# Substitutions in a minibinder against a Chloroflexota heme-binding protein

The target was a heme-binding protein from Chloroflexota.

Target sequence: MSTVTLQEAENIIEGAKVKIQELGVKMSVSVTDARGDLIAMIRTDGASWRTPFISRGKAVSSACFGVPSGELEDRSRWPVFQAFTVLQDGHFIMHQGALPIYKDGEIAGAVGASGGTSEEDEDVSRAGLQNAGLQSC

Starting minibinder: QQLRPDGSPDYEYPAQYIKQLLRFAESDPDTRRELRAAIAIAASYGLLPPELANDPDIRRVLAQQ

All structures and binding outcomes described here were computed, and none was measured.

## The N-terminal loop and the helical face

The first variant placed aspartate instead of Gln2, in the binder's N-terminal loop, and arginine instead of Gln16, in helix 1. The result was a predicted gain, and it became the working design. Asp2 lay against target Trp78, as glutamine had. Arg16 kept the contact with target Phe65, hydrogen-bonded to its backbone and reached the nearby Val67. Arginine's longer reach may have helped, although neither substitution was tested alone.

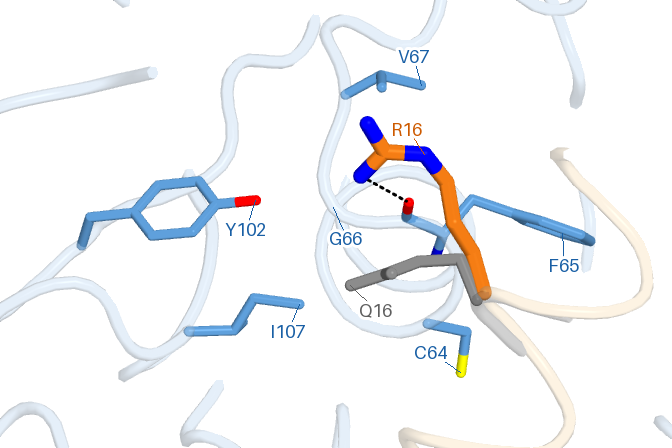
Arginine (orange) in place of Gln16 (gray), with target residues including Phe65, Gly66 and Val67 in blue. Each close-up shows one of several predicted models, with close polar atoms joined by dashes; the text counts only contacts that most of the models share.

Serine in place of Gln1 left predicted binding about the same and was not kept. The terminal glutamine had rested on target Trp78, which the shorter serine only grazed, so that contact appeared to contribute little.

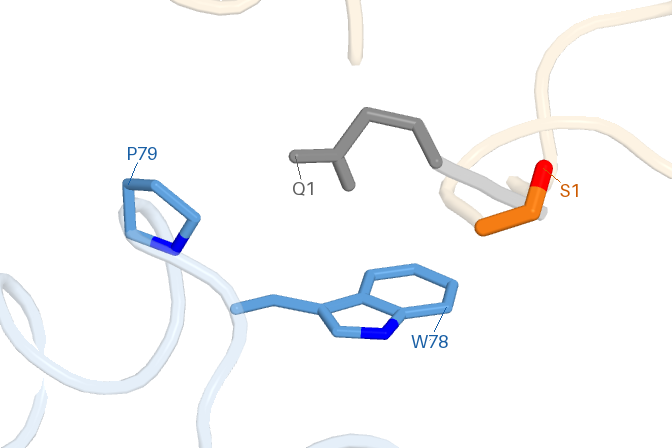
Serine in place of Gln1, beside target Trp78 and Pro79.

Tryptophan in place of Phe24 in helix 1, with leucine in place of Tyr45 in helix 2, was computed to be strongly unfavorable. Phe24 had fitted against target Met1, Ala34 and Arg35, and Tyr45 against target Pro79 and Val80. The variant could not be placed reliably on the target, so crowding by the larger indole and loss of the tyrosine ring both remained conjectures.

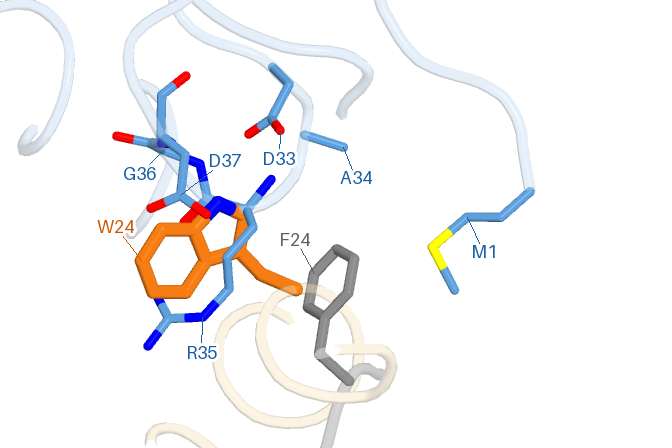
Tryptophan in place of Phe24, overlaid on the working design's pose near target Met1, Ala34 and Arg35.

Methionine in place of Arg16 and arginine in place of Tyr45 together produced a large predicted loss. No dependable binding geometry emerged. Methionine cannot make arginine's side-chain hydrogen bond to target Phe65, and a flexible, charged residue may have suited target Pro79 and Val80 less well than a ring.

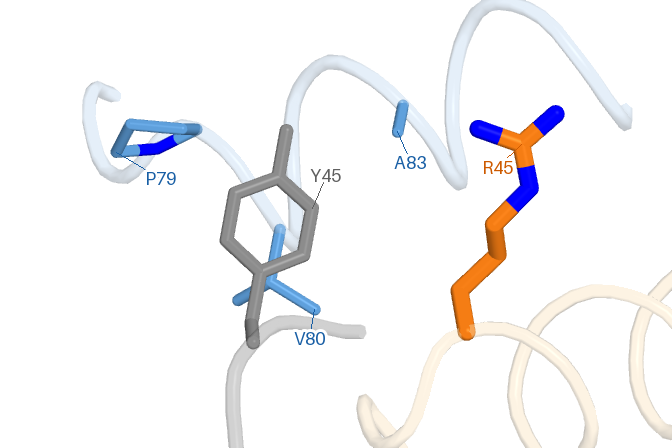
Arginine in place of Tyr45, overlaid on the working design's pose near target Pro79, Val80 and Ala83.

## Helix 1 and the surface around target Phe65

With methionine in place of Tyr13 and leucine in place of Arg16, predicted binding was weaker. Met13 preserved tyrosine's contacts with target Phe65, Val67, Leu72, Arg75 and Phe81, but lacked its hydrogen bond to target Glu71. Leu16 only brushed target Cys64, Phe65 and Val67, giving up arginine's closer packing and backbone hydrogen bond. Either change could have been responsible.

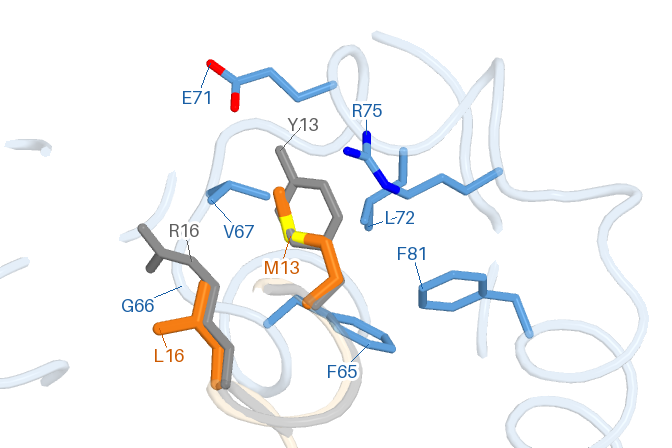
Methionine in place of Tyr13 and leucine in place of Arg16, with target Phe65, Val67 and Glu71.

Glutamate in place of Gln1, combined with glycine in place of Arg16, was computed to be unfavorable. Glu1 lost the contact with target Trp78, and Gly16 made only a glancing approach to target Cys64. Because loosening the contact at position 1 had been tolerated earlier, glycine was the likelier cause: it has no side chain to cover target Phe65 and Val67, and it tends to destabilize helices.

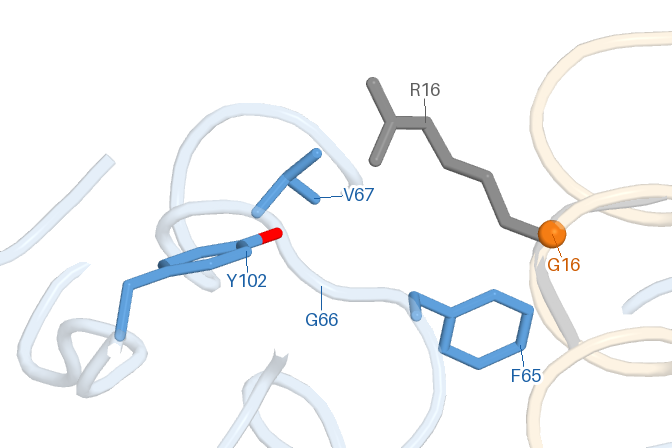
Glycine in place of Arg16, near target Phe65, Gly66 and Val67.

Arginine in place of Tyr17, a single substitution, gave a large predicted loss. Tyrosine had nestled among target Cys64, Phe65, Phe84 and Phe92 while hydrogen-bonding to target Gln88; of these, arginine retained only Cys64 and Phe65. Binder Asp2 and Pro14 also lost their packing against target Trp78 and Phe81, respectively, and binder Tyr13 its bond to target Glu71. A new hydrogen bond from binder Gln20 to the backbone of target Arg35 did not compensate. A charge in this aromatic pocket seemed to unsettle the wider interface.

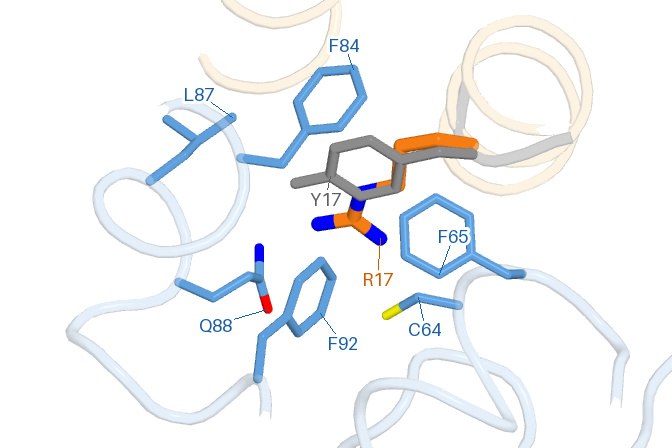
Arginine in place of Tyr17, among target Phe65, Phe84, Gln88 and Phe92.

When arginine in place of Tyr17 was paired with proline in place of Ala42, predicted binding was much weaker than for the working design. The modelled complex was too uncertain to interpret. Ala42 had only skimmed target Val80 and Phe84, but proline may have distorted helix 2, adding to a substitution already unfavorable alone.

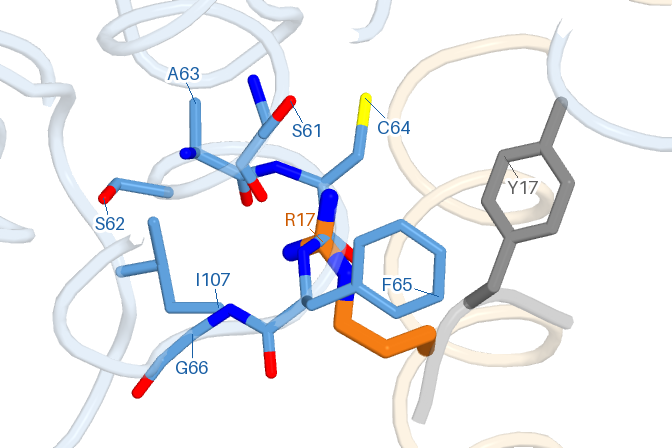
Arginine in place of Tyr17, overlaid on the working design's pose near target Ala63, Cys64 and Phe65.

## Helix 2 and the loops near target Trp78

Alanine in place of Thr31 in helix 2, with histidine in place of Leu47 in the following loop, was computed to be favorable, and both entered the working design. Ala31 gave up threonine's hydrogen bond to target Arg35, whereas His47 kept leucine's contact with target Val80 and added Trp78. Elsewhere, binder Asp10 gained packing against target Arg75, and binder Arg16 lost its backbone hydrogen bond, suggesting that this bond was dispensable. Contact between the histidine and tryptophan rings could explain the result, as could alanine's preference for helices.

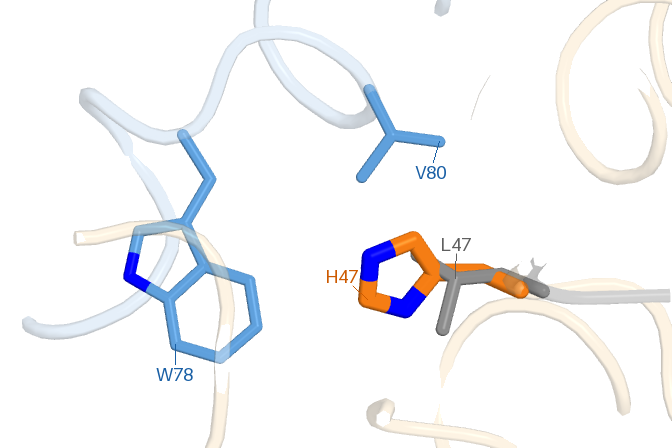
Histidine in place of Leu47, beside target Trp78 and Val80.

Leucine in place of Gln1 and tyrosine in place of Leu3 made no appreciable difference to predicted binding and were set aside. Gln1 by then had no stable partner, and Leu1 merely grazed target Trp78, as did both the old and new residues at position 3. Such light contacts probably buried little surface.

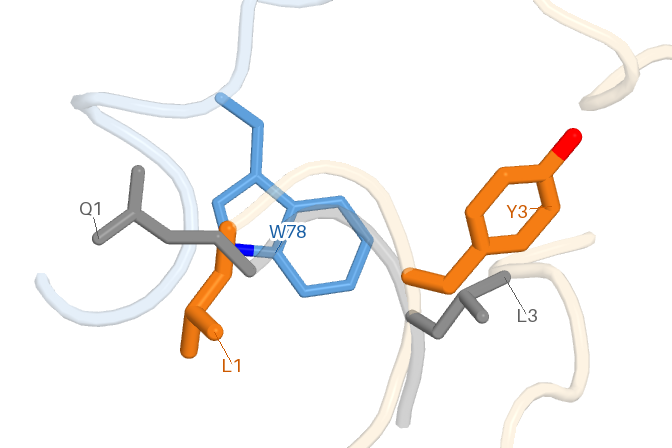
Leucine in place of Gln1 and tyrosine in place of Leu3, near target Trp78.

Glutamate in place of Asp2, together with aspartate in place of Ala38, led to a large predicted loss. The variant found no well-defined position on the target. Asp2 had lain against target Trp78 and Pro79, while Ala38, in helix 2, had lightly touched target Phe84 and Leu87. As the loop substitution was conservative, a carboxylate forced against those hydrophobic residues was the more plausible cause.

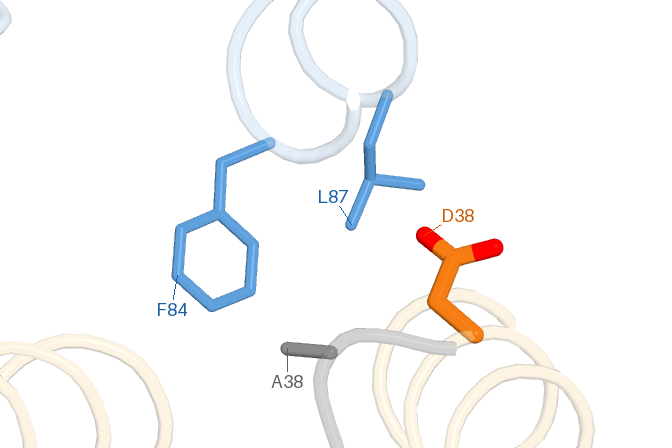
Aspartate in place of Ala38, overlaid on the working design's pose near target Phe84 and Leu87.

## The interface tyrosines and the polar rim

Phenylalanine in place of Tyr13, with glutamate in place of Ala40, was computed to be neutral, leaving the working design unchanged. Phe13 kept the packing of tyrosine without the hydrogen bond to target Glu71, which suggested that the hydroxyl mattered little. Position 40, in helix 2, made no persistent contact with the target in either form.

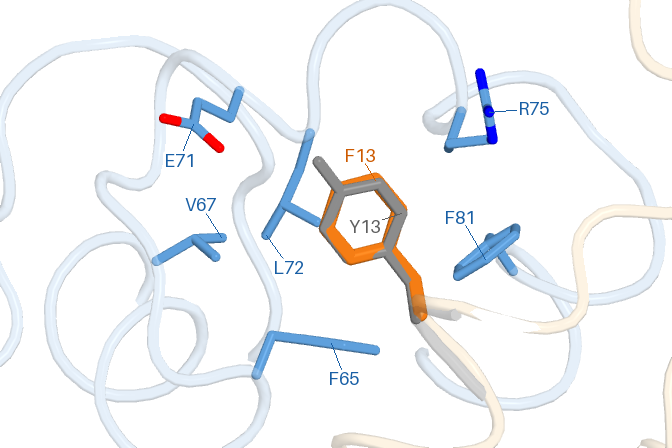
Phenylalanine in place of Tyr13, among target Phe65, Glu71, Leu72 and Phe81.

Serine in place of Gln1 and histidine in place of Tyr45 brought neither a predicted gain nor a loss, and were not adopted. Position 1 stayed free of the target, and His45 covered target Pro79 and Val80 as tyrosine had. This was consistent with a preference for a flat ring, although leucine and arginine had been tried here only alongside other substitutions.

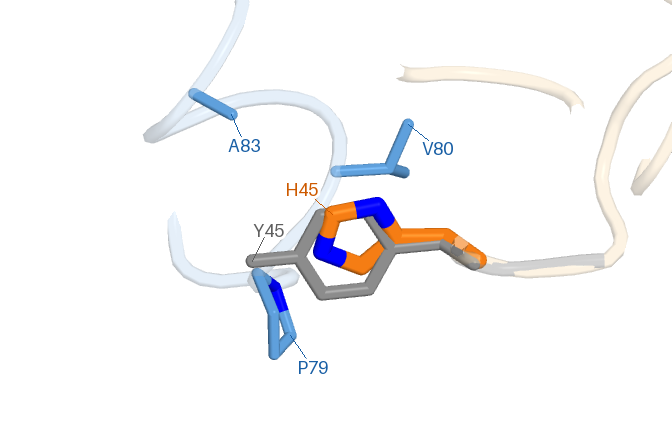
Histidine in place of Tyr45, beside target Pro79, Val80 and Ala83.

With isoleucine in place of Asp2 and phenylalanine in place of Tyr17, predicted binding was far weaker. No trustworthy arrangement of the complex was obtained. Phenylalanine lacks the hydroxyl that had bonded to target Gln88, which may have been decisive, but an effect of isoleucine beside target Trp78 and Pro79 could not be excluded.

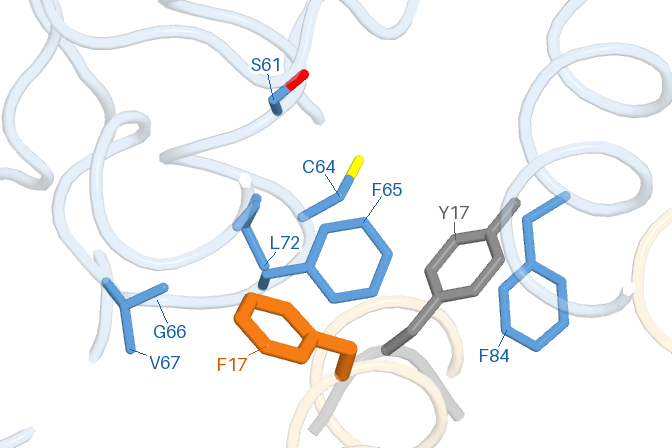
Phenylalanine in place of Tyr17, overlaid on the working design's pose near target Cys64, Phe65 and Phe84.

Arginine in place of Asp2 and tyrosine in place of Glu34 left predicted binding essentially level, and neither was retained. Arg2 lost hold of target Trp78 and Pro79. In helix 2, Tyr34 stayed against target Leu87 but forfeited the salt bridge to target Arg35 and the hydrogen bond to target Gln88, against which binder Tyr17 now packed. The lost interactions were presumably either minor or offset.

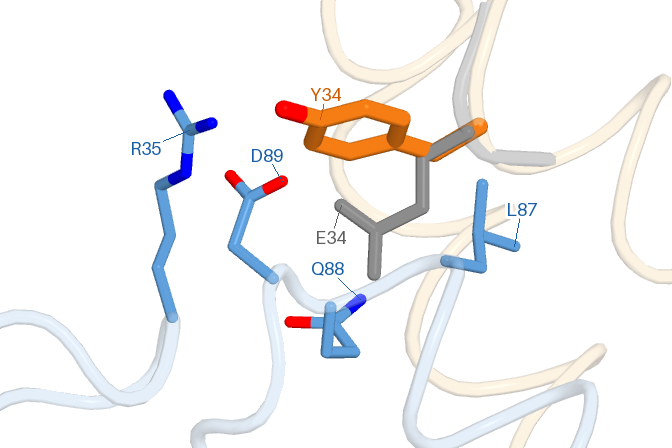
Tyrosine in place of Glu34, near target Arg35, Leu87 and Gln88.

Lysine in place of Arg4, in the N-terminal loop, yielded a predicted gain and was carried forward. Both side chains are positively charged, and both only brushed target Arg75 and Trp78, so the contacts did not explain the improvement.

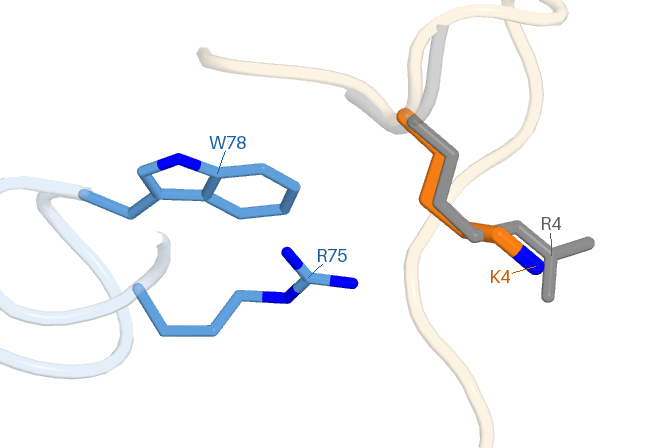
Lysine in place of Arg4, near target Arg75 and Trp78.

## The interface as a whole

This last variant was the best design overall. It differed from the start by Asp2, Lys4, Arg16, Ala31 and His47, and its predicted binding was much stronger.

Final minibinder: QDLKPDGSPDYEYPARYIKQLLRFAESDPDARRELRAAIAIAASYGHLPPELANDPDIRRVLAQQ

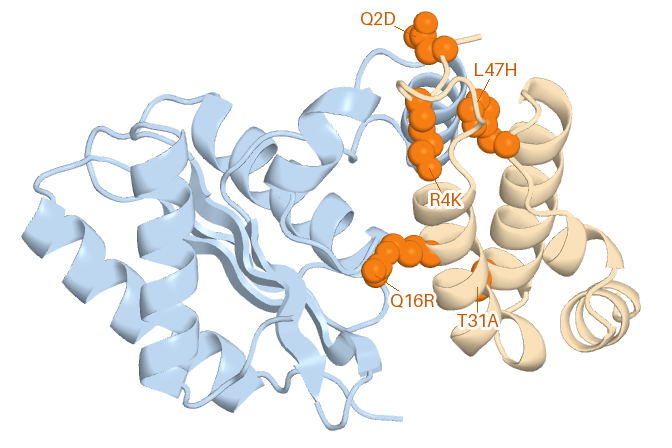
The final complex, with the target in pale blue, the binder in pale orange and side chains that differ from the start as orange spheres.

The predictions favored a binder that covered the target's Phe65, Phe81 and Phe84 with aromatic residues from helix 1. Binder position 17 was best left as tyrosine, position 13 accepted tyrosine or phenylalanine, and the best designs had a long arginine at 16 reaching target Phe65 and Val67. Rings also appeared to suit the target stretch from Trp78 to Val80, with tyrosine or histidine at binder position 45 and histidine at 47. Binder Pro14, Phe24, Ala37 and Ile41 supplied further packing, and Asp10, Gln20 and Arg23 polar contacts, although none was varied alone. Lysine was preferred to arginine at position 4, while positions 1, 3, 34 and 40 tolerated change.

The clearest thing to avoid was arginine at position 17. Paired substitutions argued, less conclusively, against phenylalanine at 17, glycine, leucine or methionine at 16, tryptophan at 24, aspartate at 38, proline at 42 and loss of the ring at 45.